The target was a bacterial CENP-V/GFA domain-containing protein.

Target sequence: MAKTETNRGACLCGAVSYQVLGPLRPVVACHCNQCRRASGHHVAATSANRGDLRITGEDAITWFTSSPGIRRGFCRFCGSNLFWDNQARPSVSIMSGTLDRPTNLTLIGHIHTASKGDYYEIADGLPSHPHDDHSLTS

Starting binder sequence: MKSAREQRKEALRKAIELVERMLSGEEVTEEDLEELLNMPVSDKDVSVVKARVAELHERYVKEGRKDPGEEGRDALERFLNLAKWLLSQ

This is the structural model for those sequences.
């Protein structure tokens, strides 16, 4: 029996909101330098097929090109990070903290730990990779 | 004849009124919402506000609902703060 449950989310002020009409990948934590600077710590993200993501308030999103072909979307009013979008991929990453509960998602691992902040330890016992790991993020 | 600035302020005041009514448990009808949506304005911020008020109404307060719940109250309060800030600009 197919489920029609959807996930929803929004930025802090609510000016940007979204609905995902399909499955979300499990959550992966990214400790890279860009994610550190974009969030103030590290990010934890899921992803959705591009065609499944429905955004309300698109005019409130600022898209910053952070690397060639890659843009980060955040709310221009409250600053909330929302999206990481590698435009060559069929999916868009969504900052998991912007999802409404319940998410029914689980953190499954860590990538780019070679550049993680030095003020904390990863102690959850999950797979941890010093650089990228496509098996976790695909 | 109203200026773009006056049209923006009127729309923001209407949006704030509707969100405050949603928070207080006062009925907000589809006709109330249409009044907001049909206000003449070409302001980008107001366009975002109109879209969000409609979504909050549909999700948390649509006819027959008296209490938006903890999640709905939080969402309404956060957006009310944004709308009031925009009005003060």
């Amino acid at each position: 029996m197919a489920k029609t449950e959807t996930n929803r989310g929004a930025c802090l002020c609510g000016a940007v909101s979204y609905q995902v009409l399909g499955p979300l990948r499990p959550v992966v934590a990214c400790h890279c330098n860009q994610c550190r600077r974009a969030s103030g710590h590290h990010v934890a993200a899921t992803s959705a097929n591009r065609g499944d993501l429905r955004i309300t308030g698109e005019d409130a999103i600022t898209w910053f090109t952070s690397s060639p072909g890659i843009r980060r979307g955040f709310c221009r009013f409250c600053g909330s990070n929302l999206f990481w979008d590698n435009q060559a991929r069929p999916s868009v990453s969504i900052m998991s903290g912007t999802l409404d509960r319940p998410t029914n998602l689980t953190l499954i691992g860590h990538i780019h730990t070679a550049s993680k902040g030095d003020y904390y330890e990863i102690a959850d016992g999950l797979p941890s990779h010093p650089h990228d790991d496509h098996s976790l993020t695909s | 004849m109203k200026s773009a600035r006056e049209q923006r302020k009127e729309a923001l005041r209407k949006a704030i009124e509707l969100v405050e009514r949603m928070l207080s448990g006062e009925e907000v009808t589809e006709e109330d919402l249409e009044e907001l949506l049909n206000m003449p304005v070409s302001d980008k911020d107001v366009s975002v506000v109109k879209a969000r008020v409609a979504e909050l109404h549909e999700r948390y307060v649509k006819e027959g609902r008296k209490d938006p719940g903890e999640e709905g109250r939080d969402a309404l309060e956060r957006f009310l703060n944004l709308a009031k800030w925009l009005l003060s600009q």

All structures and binding effects described here were predicted by computation, and none was measured in a laboratory.

## Variant 1: Asp45Pro, Leu82Ala

Mutating the binder with Asp45Pro and Leu82Ala sharply decreased predicted affinity. Asp45, on helix 3, had formed a salt bridge with target Arg76 and rested against target Phe77. Leu82, on helix 4, had covered target Cys13, Ala15 and Phe77. The variant could not be placed reliably on the target, so its contacts were unknown. Proline removes the charge and can distort a helix, while alanine gives up most of leucine's hydrophobic surface, so either might have been responsible. The starting design remained the parent sequence.

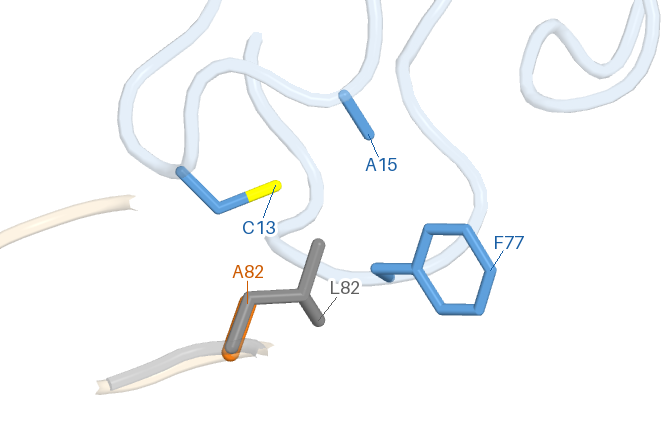
Leu82Ala overlaid on the parent's pose, with the old side chain gray, the new one orange, and target Cys13, Ala15 and Phe77 blue. Here and below, any dashes link polar atoms that lie close in one sampled model; the text counts only contacts that most of the models share.

## Variant 2: Arg52Asn, Arg59His

Arg52Asn and Arg59His, both on helix 3, greatly increased predicted affinity. Arg52 had lain against target Gly14 and hydrogen-bonded to its backbone. Asn52 instead bonded to target Ser17 and the Ala15 backbone, a role suited to a short amide that both donates and accepts hydrogen bonds.

Arg59 had made a salt bridge with target Asp100, but had also held its positive charge beside target Arg8. The mostly neutral His59 gave up the bridge and still touched Arg8, probably with less repulsion. Elsewhere, binder Glu55 traded its hydrogen bond to target Ser17 for a salt bridge with Arg8, and binder Val48 reached target Gly57. The effects of the two mutations could not be separated, and both entered the parent sequence.

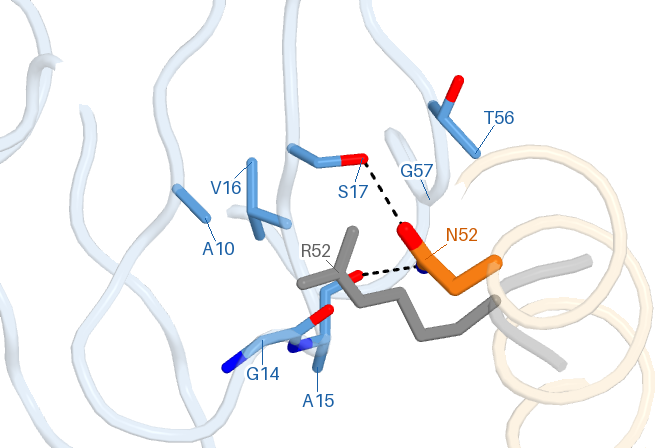
Arg52Asn with nearby target residues, including Gly14, Ala15 and Ser17.

## Variant 3: Gln7Glu, Val48Ile

Predicted affinity was essentially unchanged by Gln7Glu and Val48Ile. Binder position 7, on helix 1, had no consistent contact with the target before or after. Ile48 met the same target residues as valine had: Ala15, Gly57, Asp59 and Ala60. That surface apparently had room for a slightly larger beta-branched side chain, although binder Leu86 lost touch with target Phe77. Neither mutation was kept.

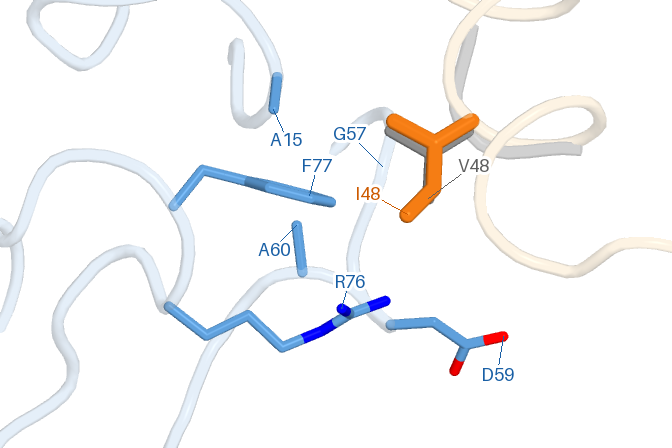
Val48Ile beside target Ala15, Gly57, Asp59 and Ala60.

## Variant 4: Asp45Ile, Ala75Gln

Asp45Ile with Ala75Gln produced a large decrease in predicted affinity. No dependable binding geometry emerged. Isoleucine could not replace the salt bridge from binder Asp45 to target Arg76. Ala75, on helix 4, had only grazed target Arg8, and the longer glutamine may have crowded the interface. The parent sequence was retained.

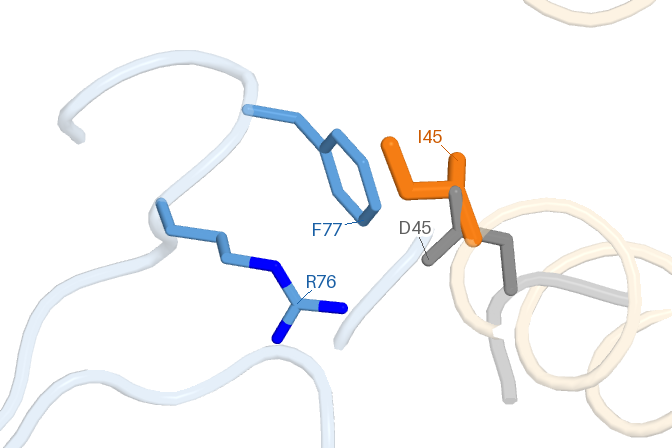
Asp45Ile next to target Arg76 and Phe77.

## Variant 5: Leu82Tyr, Leu86Phe

With Leu82Tyr and Leu86Phe on helix 4, predicted affinity decreased steeply. Both leucines had touched target Phe77, and Leu82 had also met target Cys13 and Ala15. The new complex was too uncertain to interpret. Two aromatic rings may have been too bulky together, or the tyrosine hydroxyl may have been buried without a hydrogen-bonding partner. Both mutations were discarded.

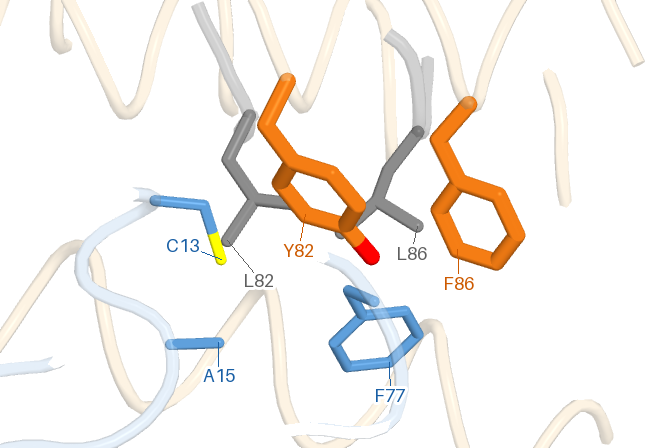
Leu82Tyr and Leu86Phe with target Cys13, Ala15 and Phe77.

## Variant 6: Asp45Leu, Ala51Asn

The helix 3 pair Asp45Leu and Ala51Asn strongly decreased predicted affinity. Leucine resembles aspartate in shape but offers no charge to target Arg76. Asparagine added polar bulk where binder Ala51 had just brushed target Thr56. Without a trustworthy model of the complex, neither explanation could be checked, and the parent sequence stood.

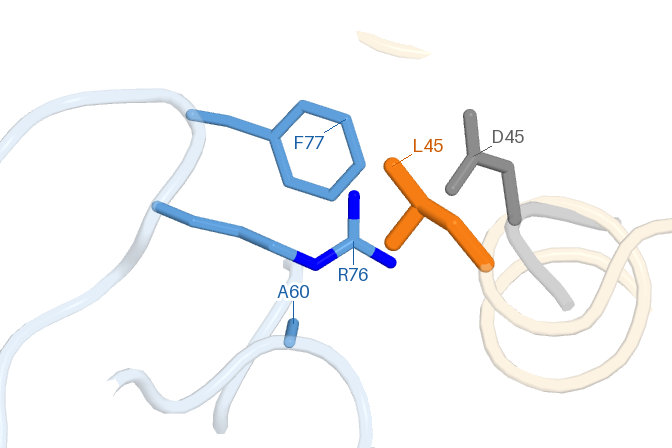
Asp45Leu superimposed on the parent's pose, near target Ala60, Arg76 and Phe77.

## Variant 7: Ala51Tyr, Ala75Gln

Ala51Tyr combined with Ala75Gln decreased predicted affinity by a wide margin. These alanines had made only glancing contact with target Thr56 and Arg8, respectively, yet enlarging both left the binder without a well-defined placement. Light contact need not mean spare room, and at least one of these positions may have depended on being small. The mutations were dropped.

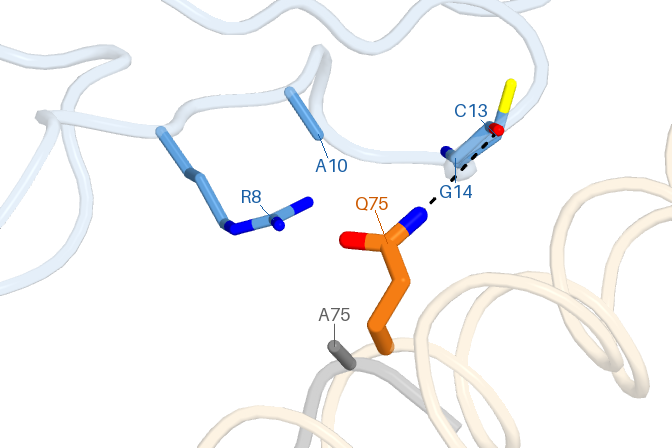
Ala75Gln with target Arg8, Ala10, Cys13 and Gly14.

## Variant 8: Glu55Phe, Leu86Trp

Glu55Phe and Leu86Trp led to a severe decrease in predicted affinity. In the parent sequence, Glu55 had lain against target Arg8 and formed a salt bridge with it, while Leu86 had touched target Phe77. The variant's contacts could not be established. Losing the charge pair was one plausible cause, and forcing a large indole into a leucine's space was another. Neither mutation went forward.

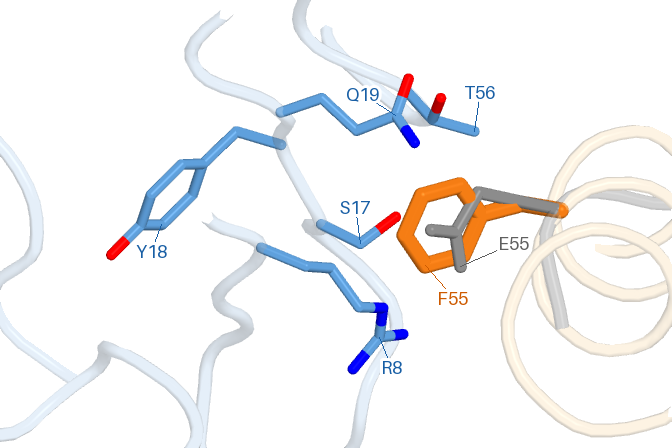
Glu55Phe laid onto the parent's pose, among target Arg8, Ser17, Gln19 and Thr56.

## Variant 9: Val48Ile, Glu55His

When Val48Ile was paired with Glu55His, predicted affinity decreased greatly. No reliable complex was obtained. Because Val48Ile had been tolerated in variant 3, suspicion fell mainly on Glu55His. Histidine, like phenylalanine in variant 8, lacks the negative charge that had paired with target Arg8, which suggested that this salt bridge mattered in the parent sequence. The variant was set aside.

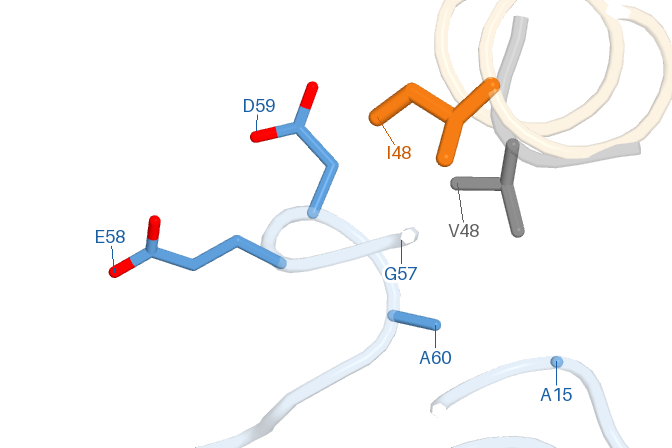
Val48Ile overlaid on the parent's pose, with target Ala15 and Gly57 through Ala60.

## Variant 10: Asp45Trp, Glu55Leu

Introducing Asp45Trp and Glu55Leu sharply decreased predicted affinity. Together they removed the helix 3 carboxylates that had paired with target Arg76 and Arg8. The binder's position became uncertain, and the added hydrophobic surface was apparently no substitute for complementary charge. The parent sequence stayed as it was.

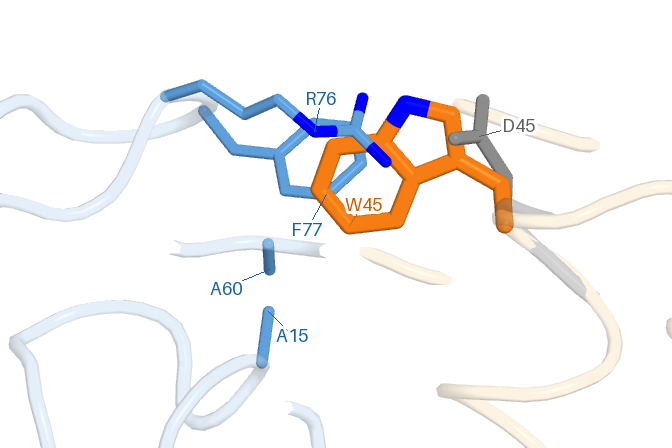
Asp45Trp placed on the parent's pose, beside target Ala15, Ala60, Arg76 and Phe77.

## Variant 11: Glu70Ala, Glu71His

Glu70Ala and Glu71His, on helix 4, caused a large decrease in predicted affinity. Glu70 had only skimmed target Arg101, whereas Glu71 had formed a salt bridge with it, despite lying near the negative target Asp100. Ala70 made no lasting contact, and His71 instead met target Arg8 and hydrogen-bonded to the Tyr18 backbone.

The whole binder shifted. Its Val48 moved from target Ala15 and Gly57 to Arg76 and Phe77, its Asn52 lost the bond to target Ser17, and its Glu55 gained one to the backbone of target Gly57. Attraction to Arg101 may therefore have helped hold the binder in register. The mutations were not retained.

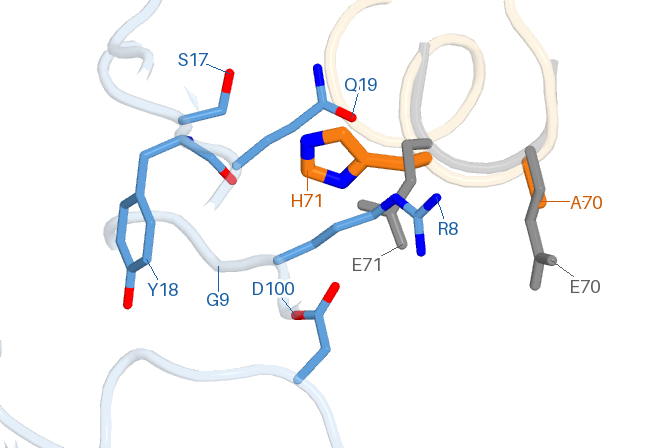
Glu71His and Glu70Ala, with the parent binder laid onto the new pose, near target Arg8, Tyr18 and Asp100.

## Variant 12: Val48Ile, Leu82Phe

Val48Ile together with Leu82Phe increased predicted affinity. Ile48 kept valine's contacts with target Ala15, Gly57, Asp59 and Ala60, and Phe82 kept leucine's with target Cys13, Ala15 and Phe77. Binder Glu71 also settled against target Arg101, while binder Leu86 lost contact with Phe77.

The larger hydrophobic side chains probably filled the same spaces more completely. The neutral result of variant 3 pointed toward Phe82 or the combination, though Leu82Phe was not tested alone. It also suggested little need for the Leu86 contact, which had been lost there too. Since a ring fitted at position 82, the trouble in variant 5 more likely involved the hydroxyl or Leu86Phe. Val48Ile and Leu82Phe both joined the parent sequence.

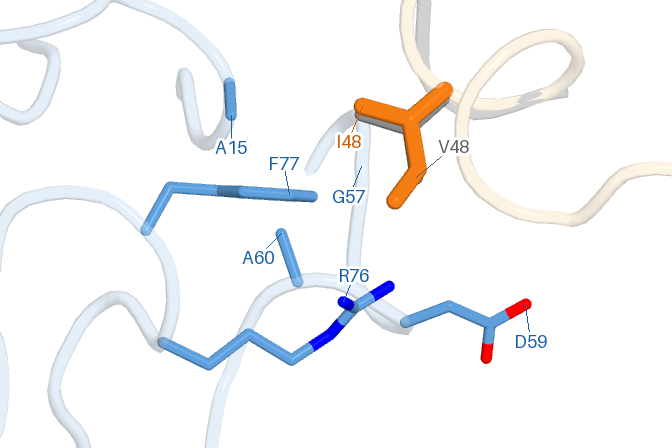
Val48Ile among target Ala15, Gly57, Asp59, Ala60 and Phe77.

## Variant 13: Arg78Met, Phe82Met

After the mutations Arg78Met and Phe82Met, predicted affinity decreased steeply. Binder Arg78 had leaned on target Leu12 and hydrogen-bonded to the backbone of Cys11 and Leu12, bonds that a methionine side chain cannot donate. Met82 exchanged a rigid ring against target Cys13, Ala15 and Phe77 for a flexible chain. The variant had no clear binding mode, and either loss could have explained that. The parent sequence was kept.

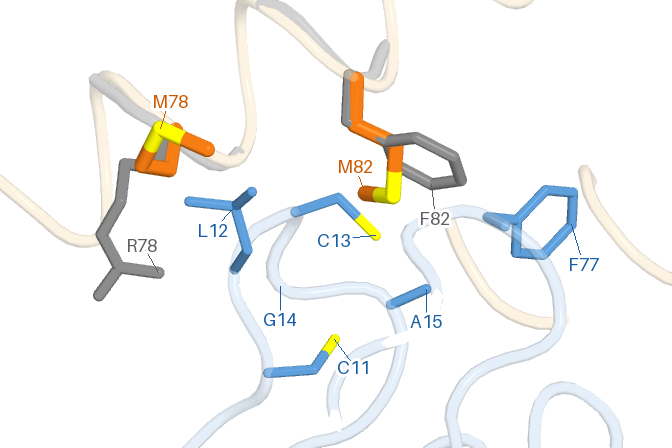
Arg78Met and Phe82Met superimposed on the parent's pose, with target Cys11 through Ala15 and Phe77.

## Variant 14: Ser24Asn, Pro40Glu

Ser24Asn and Pro40Glu left predicted affinity about the same. Binder position 24 lay on helix 1 and position 40 in a loop, and neither engaged the target consistently with its old or new side chain. Little effect was reasonable for sites outside the interface. The mutations were not carried forward.

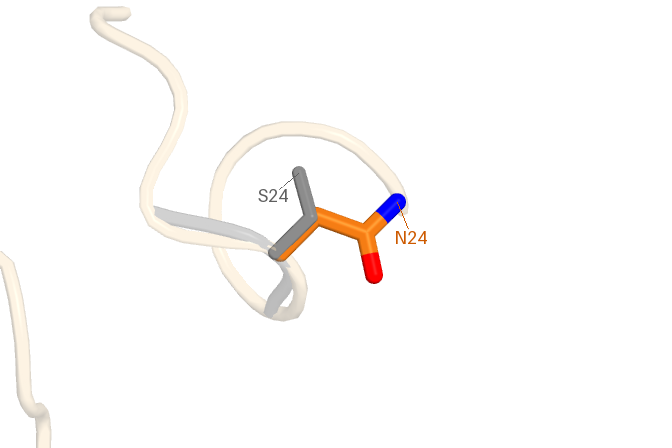
Ser24Asn, with no target residue near enough to be drawn.

## Variant 15: Ile48Leu, Glu71His

Combining Ile48Leu with Glu71His greatly decreased predicted affinity. Leu48 still touched target Gly57 and Ala60 but lost Ala15 and Asp59. Leucine branches one carbon farther from the backbone than isoleucine or valine, which may have suited this surface less well.

His71 stayed against target Arg101 and hydrogen-bonded to its backbone, but the salt bridges to Arg101 from binder positions 70 and 71 disappeared. Removing a negative charge near target Asp100 apparently did not offset these losses. Either mutation could have contributed, and both were discarded.

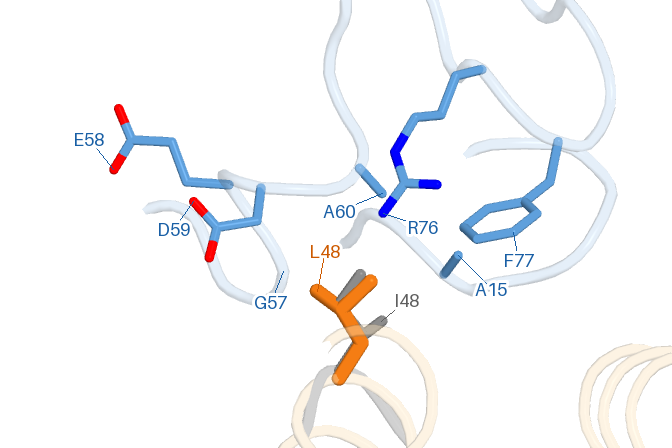
Ile48Leu alongside target Ala15, Gly57, Asp59 and Ala60.

## Variant 16: Asp45Ser, Ile48Arg

Asp45Ser and Ile48Arg brought a severe decrease in predicted affinity. Serine, though polar, could not preserve the salt bridge with target Arg76. Arginine put a long, charged chain where the compact binder Ile48 had fitted against target Ala15 and Ala60. The modelled complex was too uncertain to distinguish these possible causes, and the parent sequence was unchanged.

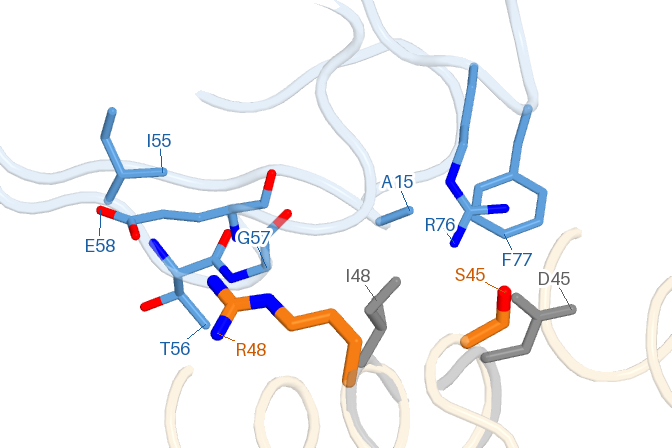
Ile48Arg and Asp45Ser laid onto the parent's pose, near target Ala15, Gly57, Arg76 and Phe77.

## Variant 17: Leu36Phe, Pro40Glu

With Leu36Phe and Pro40Glu, predicted affinity held roughly steady. Neither binder position 36, on helix 2, nor loop position 40 made persistent contact with the target before or after mutation. As in variant 14, changes outside the interface seemed tolerated but offered no advantage, and they were not kept.

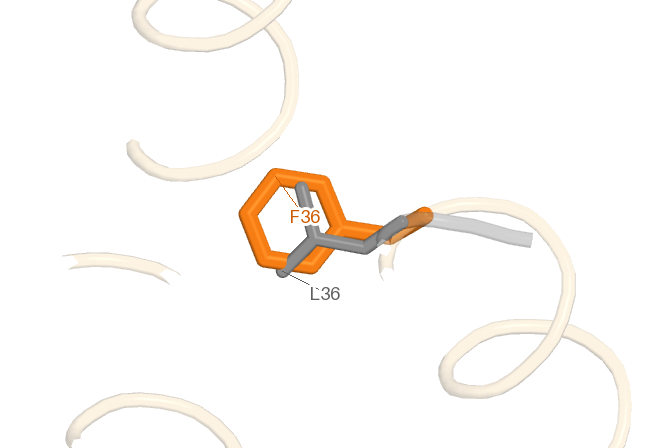
Leu36Phe, with no target residue close enough to show.

## The resulting design

Variant 12 was the best design overall, with predicted affinity far above that of the start. It carried Val48Ile, Arg52Asn, Arg59His and Leu82Phe.

Final binder sequence: MKSAREQRKEALRKAIELVERMLSGEEVTEEDLEELLNMPVSDKDVSIVKANVAELHEHYVKEGRKDPGEEGRDALERFLNFAKWLLSQ

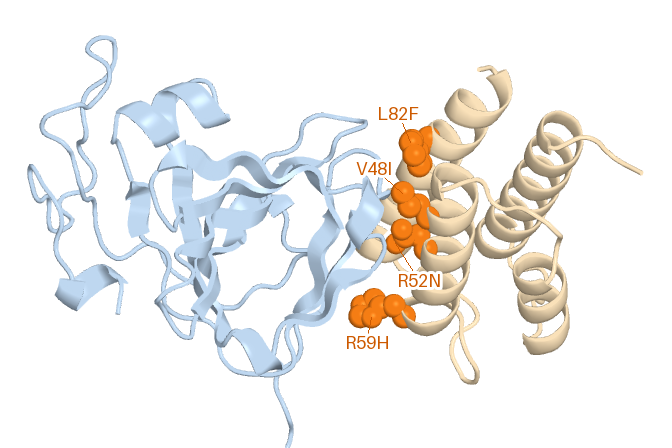
The whole final complex, with the target pale blue, the binder pale orange and the side chains that differ from the start as orange spheres.

## What the predictions favored

Binder helices 3 and 4 carried the modelled interface. The predictions favored closely fitted hydrophobic side chains at two positions: a beta-branched residue at 48, against target Ala15, Gly57, Asp59 and Ala60, and phenylalanine at 82, against target Cys13, Ala15 and Phe77. Binder Phe79 and Trp85 added contact with target Gly14 and Phe77, respectively, but were never varied.

Among the polar positions, the favored binder paired Asn52, bonded to target Ser17 and the Ala15 backbone, with His59, which touched target Arg8 and, in the final model, bonded to Gln19. Binder Arg78 supplied hydrogen bonds to the backbone of target Cys11 and Leu12, and the untested binder Tyr60 bonded to target Arg8 and Asp100.

Acidic side chains were favored opposite the target's arginines: binder Asp45 at Arg76, and Glu70 and Glu71 at Arg101. Binder Glu55 also seemed worth keeping, although its earlier bridge to target Arg8 was not among the final model's main contacts.

The predictions argued against removing those acids or Arg78, enlarging Ala51 and Ala75, placing leucine or arginine at 48, placing alanine, tyrosine or methionine at 82, and adding an aromatic ring at 86. Because mutations always came in pairs, each of these cautions was an inference about a position and not an isolated result.